The target is a phospholipase/carboxylesterase/thioesterase domain-containing protein from Chloroflexota.

Target sequence: MQGRSDFVMADILGRYEFNPTIITVEDDETTALLRRAEGSDVAMLWAGALFSEKQIHPVALDVANSLASEGVTSLLLKYRKPHELPASIRDTQAAATHLINQRFERIALVGHSFSGAVVISAGTKYDAVVAVAALASQTFGAVTAGHLAPRSLLLIHGTGDTRLSPYCSEQIYSWAKRPKELRFIYGASHGLSEHKSEVSQILTRWLLKNLKVDH

Starting minibinder sequence: SITAKFTAKASDDTEETREVTRKELKIQLKIALKLLKKSDDTEVTVIYIAKNSKGADTSSTLTLTKS

This is the structural model for those sequences.
């Protein structure tokens, strides 16, 4: 029983070269997994990517691995209080501050479902945040999408999502200003994990475009 | 007036023609018109990603522009 969960975490830490990191949130703390790309000053922060100490969002793992080969650091954040919007926003802002203090100059925030709204909310605070991606996002907590510009916004939603309607991403898109993109994945459900390859490719290409700006 | 531009491709960054169903076009048009009405934008683009019968990723793009 215990061996299965511990094996998954140990495999991820060794196979993907993630290092545990403590994120200070006011008088409290949470954990994250950091995969630093050597010499990198650009990062992707996936809010809520650690569902528990033993379970990580599968798309976040694929994207982080692809980004490392391109010189982009990844931080996979665990919430102190899952499903609590104000606290999750504060956790995400603290993680972004941690990256800024580590001299990361360009940061992209990524979140799925509830975390889509979290990253849209948190993304308005820092100039270092240049891009926000919200996957299968809810509308509650996402009304600040109109304040993200000139940051880039990417919205991805499955047309088969019966937990959070694709209408949610349509609504967020209508609140947002350019630059913004909305992409539908035909037949995809809320979890997007069964479409991991498609979502990972879209995200990786978009993240590289926004984080690695050519002169 | 409203003008429409539609493109479709089969995979990656290279543009290739693909078949697009009438249902897909109707969905894209409905979404694009709704967004054009709701947004201050004069141009709305909807990108629709699907797998073809061979499992290959395809995309189609519908752009509506209000003049």
């Amino acid at each position: 029983m215990q061996g299965r969960s511990d094996f998954v975490m140990a495999d991820i830490l060794g196979r993907y070269e993630f290092n545990p990191t403590i994120i200070t949130v006011e008088d409290d703390e949470t954990t994250a997994l950091l995969r630093r790309a050597e010499g990198s000053d650009v990062a992707m922060l996936w809010a809520g990517a650690l569902f528990s100490e033993k379970q990580i969002h599968p798309v976040a793992l694929d994207v982080a691995n692809s980004l490392a080969s391109e010189g982009v650091t990844s931080l996979l954040l665990k919430y102190r209080k899952p499903h609590e919007l104000p606290a999750s926003i504060r956790d995400t802002q603290a993680a972004a501050t941690h990256l800024i203090n580590q001299r990361f100059e360009r940061i992209a925030l990524v979140g799925h479902s509830f975390s889509g709204a979290v990253v849209i909310s948190a993304g308005t605070k820092y100039d270092a945040v240049v891009a926000v991606a919200a996957l299968a996002s809810q509308t509650f907590g996402a009304v600040t999408a109109g304040h993200l510009a000139p940051r880039s916004l990417l919205l991805i939603h499955g047309t088969g999502d019966t937990r959070l309607s694709p209408y949610c991403s349509e609504q967020i898109y209508s609140w947002a200003k350019r630059p913004k993109e909305l992409r539908f994945i035909y037949g995809a459900s809320h979890g997007l994990s069964e479409h991991k390859s498609e979502v990972s490719q879209i995200l990786t290409r978009w993240l590289l475009k926004n984080l690695k700006v050519d002169h | 007036s409203i003008t429409a531009k539609f493109t479709a491709k089969a995979s990656d960054d290279t543009e290739e023609t693909r078949e697009v169903t009438r249902k897909e076009l109707k969905i894209q048009l409905k979404i694009a018109l709704k967004l054009l009405k709701k947004s201050d934008d004069t141009e709305v683009t909807v990108i629709y990603i699907a797998k073809n019968s061979k499992g290959a990723d395809t995309s189609s793009t519908l752009t509506l522009t209000k003049s």

All structures and outcomes described here are computed predictions, and none has been verified by measurement.

## Variant 1: Y48F

Predicted binding to the target after Y48F is improved. Binder position 48 lies on strand 2, where tyrosine rests against target T159, F184 and Y186. Phenylalanine keeps both aromatic partners, which suggests that this patch favors the ring without its polar hydroxyl. Elsewhere, binder S39 meets target S174, and binder K51 forms a salt bridge with target E198 as binder I49 loses touch with that glutamate. This variant becomes the current lead.

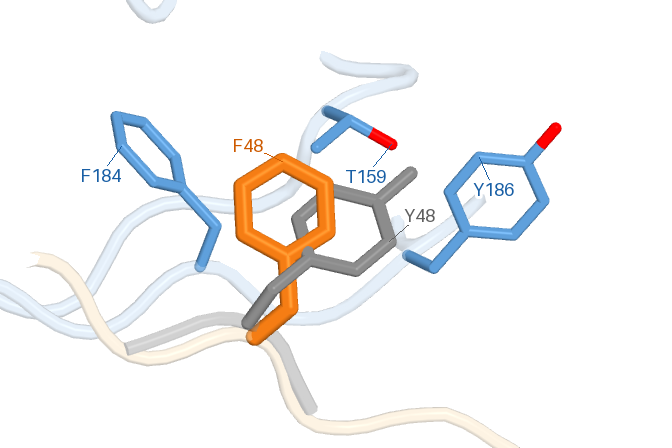
Y48F beside target T159, F184 and Y186, with the old side chain in gray, the new one in orange and target residues in blue. Throughout, dashed lines are the polar contacts of just the one model drawn; the description keeps to bonds found in a majority of the models.

## Variant 2: E24I+I49V+A50F

With E24I+I49V+A50F, the binder is expected to bind the target much more strongly. Binder E24 on helix 1 and A50 on strand 2 only graze target Y186, whereas I24 and F50 both settle against it, joined by binder V20. Binder V49 keeps the backbone hydrogen bonds to target F184 and Y186 and the contact with I202, trading R183 for I185.

A hydrophobic enclosure around target Y186 is a plausible source of the gain, although no replacement is tested alone. All three are carried forward.

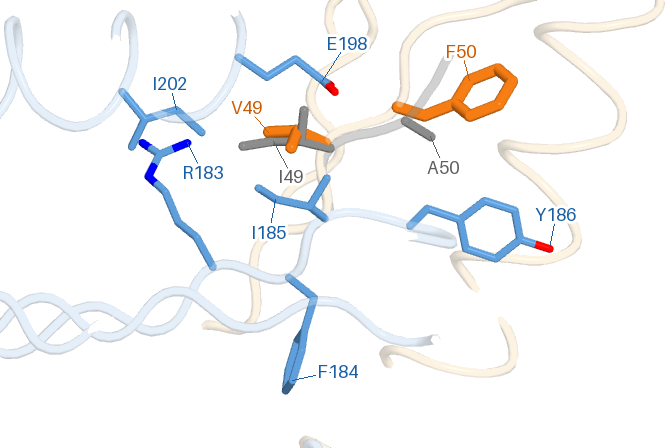
I49V and A50F with target R183, F184, I185, Y186, E198 and I202.

## Variant 3: S39T+V49L+D57V

According to the structural model, S39T+V49L+D57V increases binding to the target. On binder strand 3, D57 holds a negative charge close to target E198, and valine exchanges that likely repulsion for a simple contact. Binder L49 retains its backbone hydrogen bonds but now touches target E198 instead of I185 and I202. Binder loop residue 39 stays against target S174.

Binder K51 also reaches target H195, while binder L35 loses target E170. Charge relief may explain the improvement, but the effects are not separated here. This variant becomes the current lead.

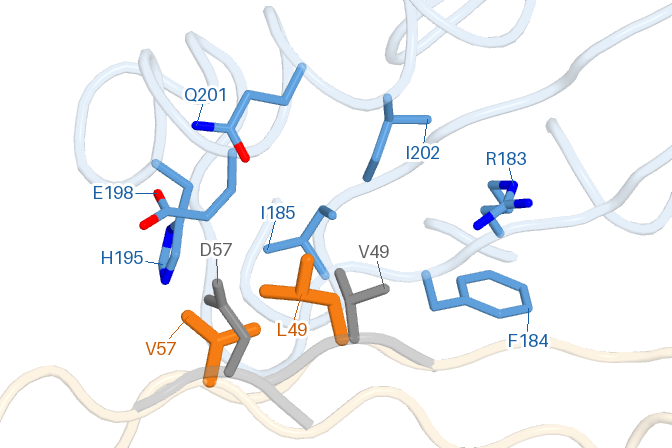
V49L and D57V amid target residues including I185, H195, E198 and I202.

## Variant 4: D41W

Predicted binding strength for the D41W variant seems far lower than for the current lead. Binder D41 sits in the loop after helix 1 and forms a salt bridge with target K180. Tryptophan removes the charge and adds considerable bulk, either of which could be costly beside this basic part of the target. The variant cannot be placed reliably, so its new contacts are unknown. It is not kept.

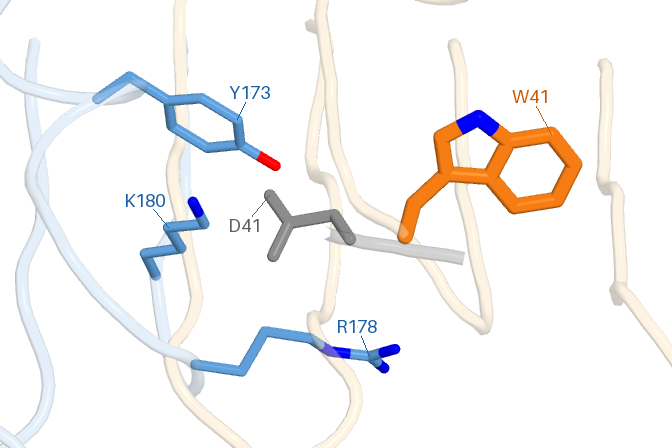
D41W laid onto the earlier design's pose, near target Y173, R178 and K180.

## Variant 5: L35A+T39M+E43F

After L35A+T39M+E43F, modelled binding is reduced. On binder helix 1, L35 leans on target Y173, while alanine finds no lasting partner. Binder M39 reaches target Y173 as well as S174. Binder F43 exchanges a salt bridge to target R178 for side-chain contact and a backbone hydrogen bond, and binder D41 takes over the bridge. Binder K38 slips off target S174. The new contacts may fail to make up for the missing leucine, though the cause is not isolated. The current lead stays.

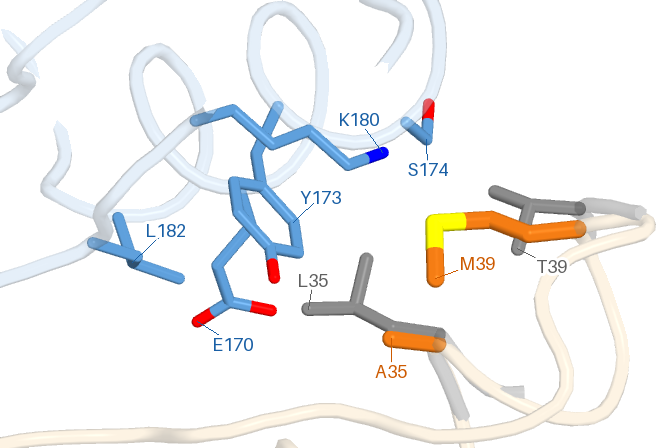
T39M and L35A with target E170, Y173, S174, K180 and L182.

## Variant 6: I31R+V44K+F48W

If the binder receives I31R+V44K+F48W, it is predicted to bind much less strongly. In the current lead, binder I31 covers target E170 and F184, binder V44 meets target Y173, and binder F48 lies against target T159, F184 and Y186. No dependable arrangement of the complex emerges for the variant. Two charges in hydrophobic positions and a larger ring could each disrupt the fit. None is retained.

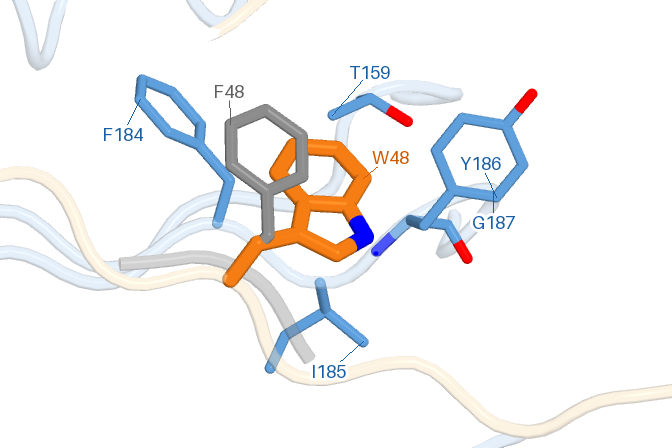
F48W superimposed on the earlier design's pose, with target T159, F184, I185, Y186 and G187.

## Variant 7: I24K

The structural model indicates that I24K decreases binding. Lysine still touches target Y186 from binder helix 1, but binder V20 loses that ring and binder V57 loses target E198, while binder L35 regains target E170. Reaching Y186 is apparently not enough: a branched, nonpolar side chain probably supports the surrounding cluster better than a flexible, charged one. The current lead keeps I24.

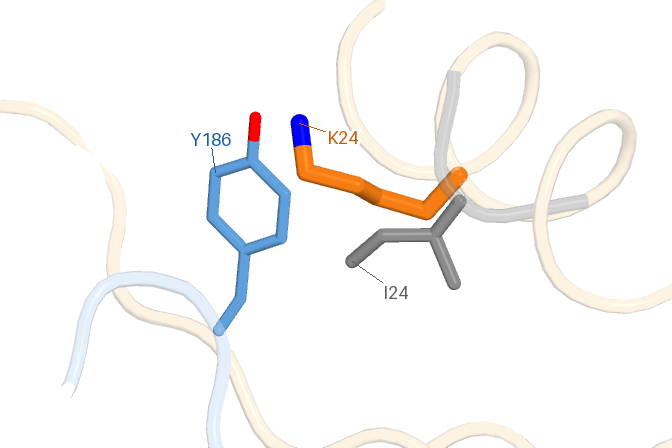
I24K next to target Y186.

## Variant 8: V20F+L35K+T39E

For V20F+L35K+T39E, computed binding strength appears far below that of the current lead. Before replacement, binder V20, L35 and T39 touch target Y186, Y173 and S174, respectively. Afterward the binder's placement is too uncertain to assign contacts. Phenylalanine might crowd the cluster at target Y186, or the new charges might be poorly accommodated near target Y173 and S174. The variant is set aside.

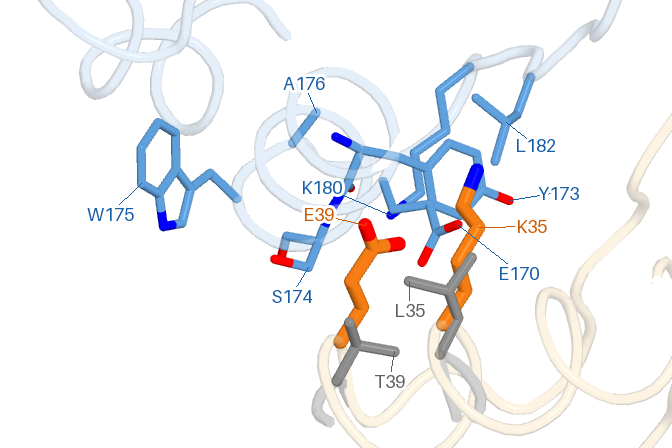
L35K and T39E laid onto the earlier design's pose, near target residues including E170, Y173, S174 and K180.

## Variant 9: I47Y+L49I+S59E

Predicted binding after I47Y+L49I+S59E is essentially unchanged. Binder Y47 keeps the backbone hydrogen bonds to target L182 and F184 and still lies against R183. Binder I49 likewise preserves its backbone bonds and its contact with target E198, adding I202. Binder position 59, on strand 3, has no consistent partner either way, and binder E43 gains a backbone hydrogen bond to target R178. Strand pairing runs through the main chain, which probably explains why these side chains are tolerated. The current lead stands.

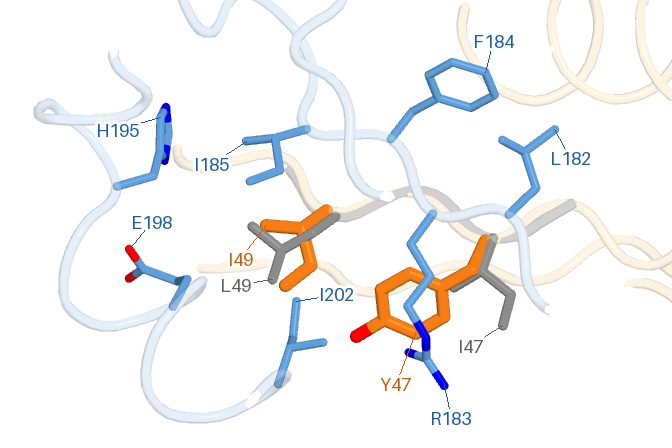
L49I and I47Y with target residues including L182, R183, F184, E198 and I202.

## Variant 10: K38S+V44I+L49P

Given K38S+V44I+L49P, the binder is expected to bind far less strongly. The model yields no trustworthy complex, leaving only the old contacts as a guide. Binder L49 pairs its backbone with target F184 and Y186, and proline lacks the amide hydrogen needed for full pairing. Serine is probably too short to keep binder K38's hydrogen bonds to target Y167 and Q171. V44I, beside target Y173, is chemically milder, but its share is unknown. All three are dropped.

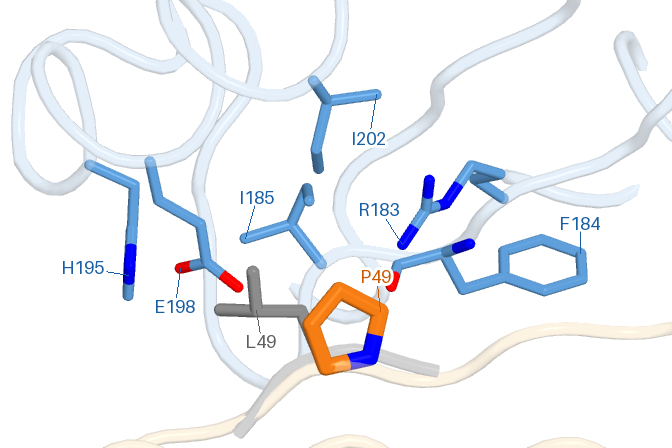
L49P with target R183, F184, I185, H195, E198 and I202.

## Variant 11: I24L+V44D+F48V

In the structural model, I24L+V44D+F48V sharply decreases binding. Binder L24 still meets target Y186. Binder D44 replaces a nonpolar contact with target Y173 by a hydrogen bond, and the smaller binder V48 keeps target F184 and Y186 but loses T159. Binder V20 and V57 also disengage from target Y186 and E198. The hydrogen bond may not repay the cost of stripping water from a carboxylate, and valine may underfill the space left by the ring. The current lead is retained.

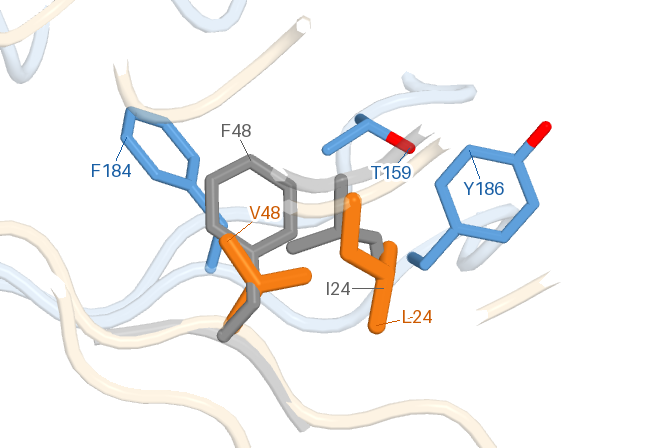
F48V and I24L beside target T159, F184 and Y186.

## Variant 12: S11D

Modelled binding strength for the S11D variant seems about level with the current lead. Binder position 11 is in a loop, and neither serine nor aspartate makes a persistent contact with the target. The added charge presumably remains in solvent. The replacement is not carried forward.

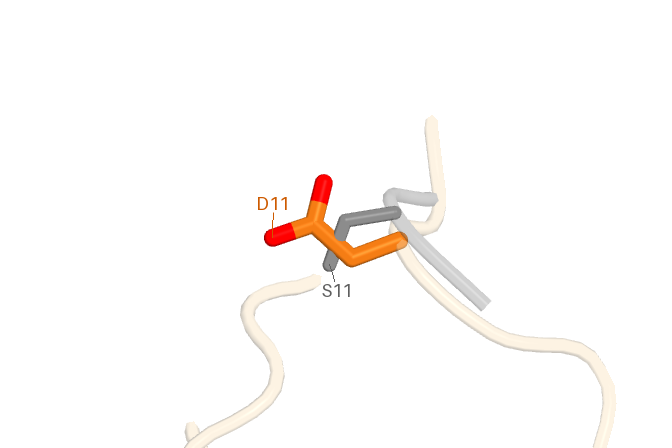
S11D, with no target residue close enough to be drawn.

## Variant 13: K38S+D41S+L49I

Following K38S+D41S+L49I, predicted binding is greatly reduced. Binder S38 loses the hydrogen bonds to target Y167 and Q171 and only brushes S174. Binder S41 gives up the salt bridge to target K180, keeping only a faint touch on it and R178. Binder I49 maintains the strand pairing while shifting from target E198 to I185 and I202, and binder L35 regains target E170.

Because L49I is tolerated in variant 9, the two serines are the likelier cause, though their shares cannot be separated. The current lead stays.

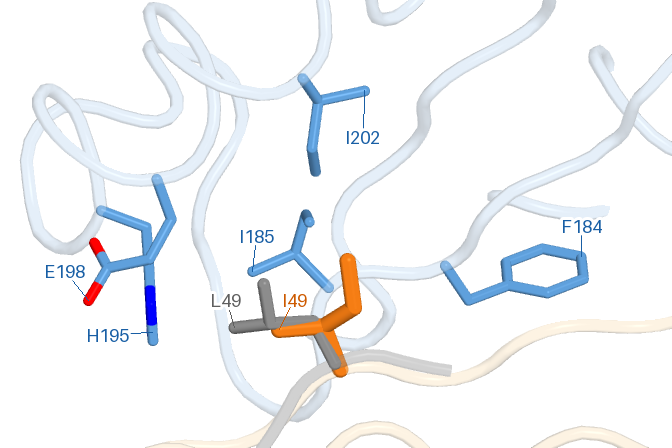
L49I with target F184, I185, H195, E198 and I202.

## Variant 14: E43Q

With E43Q, the binder is predicted to bind about as strongly as before. Binder E43, early in strand 2, forms a salt bridge with target R178, whereas glutamine has no regular partner. This bridge therefore looks dispensable, perhaps because water competes well for both charges. The current lead keeps E43.

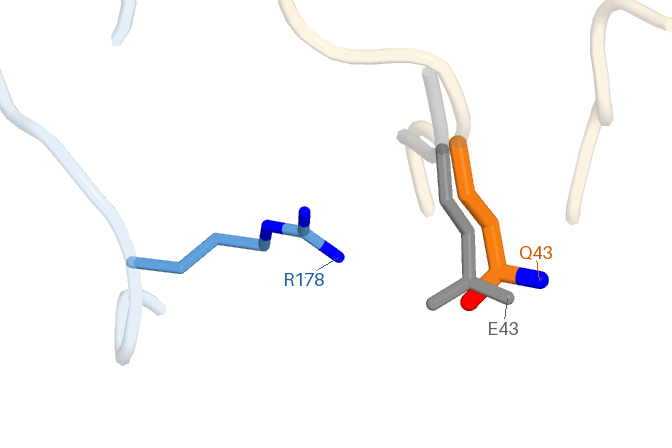
E43Q near target R178.

## Variant 15: I24V+T42D+S59E

According to the structural model, I24V+T42D+S59E leaves binding largely unaffected. Binder V24 preserves the nonpolar contact with target Y186. Two previously unengaged binder positions gain salt bridges, loop residue D42 with target R178 and E59 with target R183. These bridges may be worth little, or they may offset a small cost from the shorter valine; the contacts do not settle which. None of the replacements is adopted.

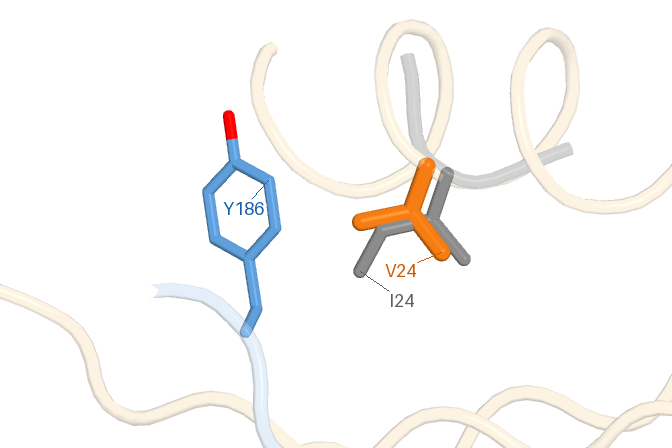
I24V next to target Y186.

## Variant 16: L35V+I47V+F48Y

Computed binding strength for L35V+I47V+F48Y seems lower than for the current lead. Binder V35 keeps target Y173 and adds S174, while binder V47 and Y48 retain their predecessors' partners. Binder T45 gains a backbone hydrogen bond to target Y173, and binder V57 loses target E198. These shifts explain little. Restoring the hydroxyl at binder position 48 is a reasonable suspect given variant 1, although the two smaller side chains may contribute. The variant is not kept.

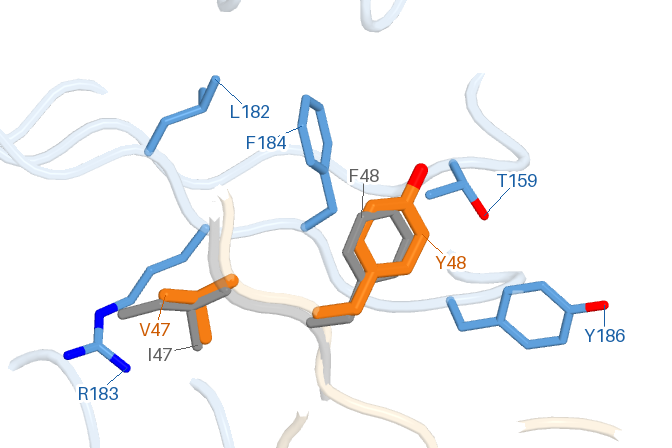
I47V and F48Y with target T159, L182, R183, F184 and Y186.

## Variant 17: I24W+L35I+F48M

Expected binding after I24W+L35I+F48M is much reduced. Each new side chain keeps the old partners, binder I35 adds target E170 and S174, and binder T45 gains a backbone hydrogen bond to target Y173. However, binder V20, K51 and V57 lose their contacts with target Y186, H195 and E198, respectively. A bulky tryptophan, or a flexible methionine in place of a flat ring, may distort the fit around target Y186. The current lead is unchanged.

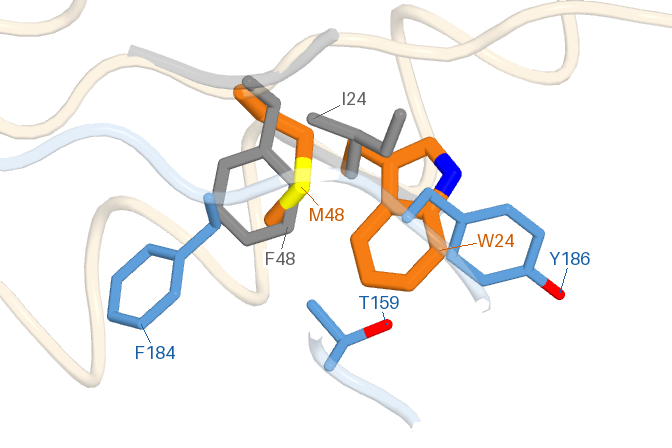
F48M and I24W beside target T159, F184 and Y186.

## Variant 18: T39S

If the binder carries T39S, it is expected to bind roughly as strongly as the current lead. Without threonine's methyl group, this binder loop residue only skims target S174, while binder L35 picks up target E170. The methyl seems to matter little, suggesting that the gain in variant 3 comes mainly from its other replacements. T39 is retained.

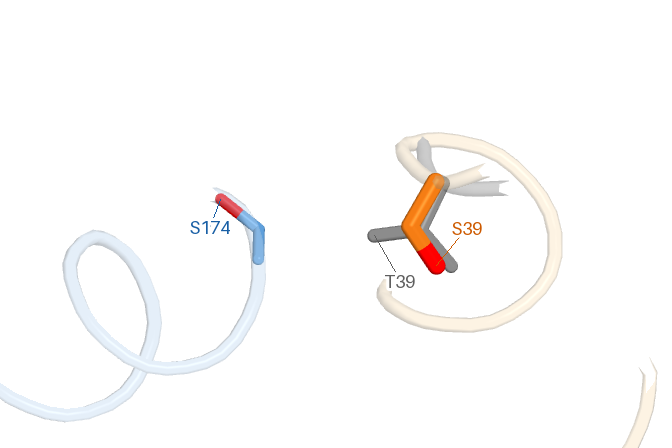
T39S near target S174.

## The preferred design and what the target favors

The best design overall is variant 3, which is predicted to bind far more strongly than the start and has a confidently modelled interface. It differs from the start by E24I+S39T+Y48F+I49L+A50F+D57V.

Final sequence: SITAKFTAKASDDTEETREVTRKILKIQLKIALKLLKKTDDTEVTVIFLFKNSKGAVTSSTLTLTKS

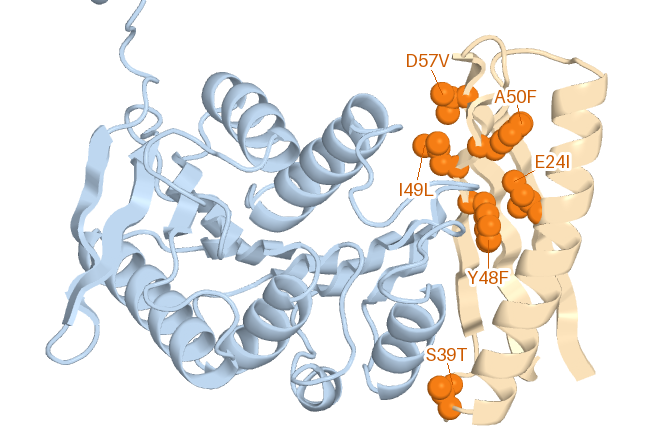
The whole final complex, with the target in pale blue, the binder in pale orange and side chains that differ from the start as orange spheres.

The predictions favor a binder that pairs a strand with target L182, F184 and Y186 through the backbone of binder positions 47 and 49. Their side chains have some latitude: isoleucine or tyrosine at 47, and leucine or isoleucine at 49.

Around that strand, they favor nonpolar cover for the target's aromatic rings. Binder F48 spans target F184 and Y186, while binder V20, F50 and a compact aliphatic residue such as I24 surround Y186. Binder I31 and V46 cover target F184, and binder L35 and V44 cover target Y173.

The favored polar contacts are binder K38 with target Y167 and Q171, and binder D41 with target K180, although K38 is only ever replaced alongside other residues. Near target E198, the preferred design carries a neutral V57 and a positive K51. Binder K34 pairs with target E170 but is untested. Binder positions 11, 39, 42, 43 and 59 accept some polar replacements, and extra salt bridges to target R178 and R183 bring no evident gain.

Single replacements argue against lysine at binder position 24, tryptophan at 41 and tyrosine at 48. With less certainty, since they come in combinations, the predictions also disfavor proline at 49, serine at 38 or 41, charges at 31, 35 or 44, an acid at 57, and a larger or nonaromatic residue in place of F48.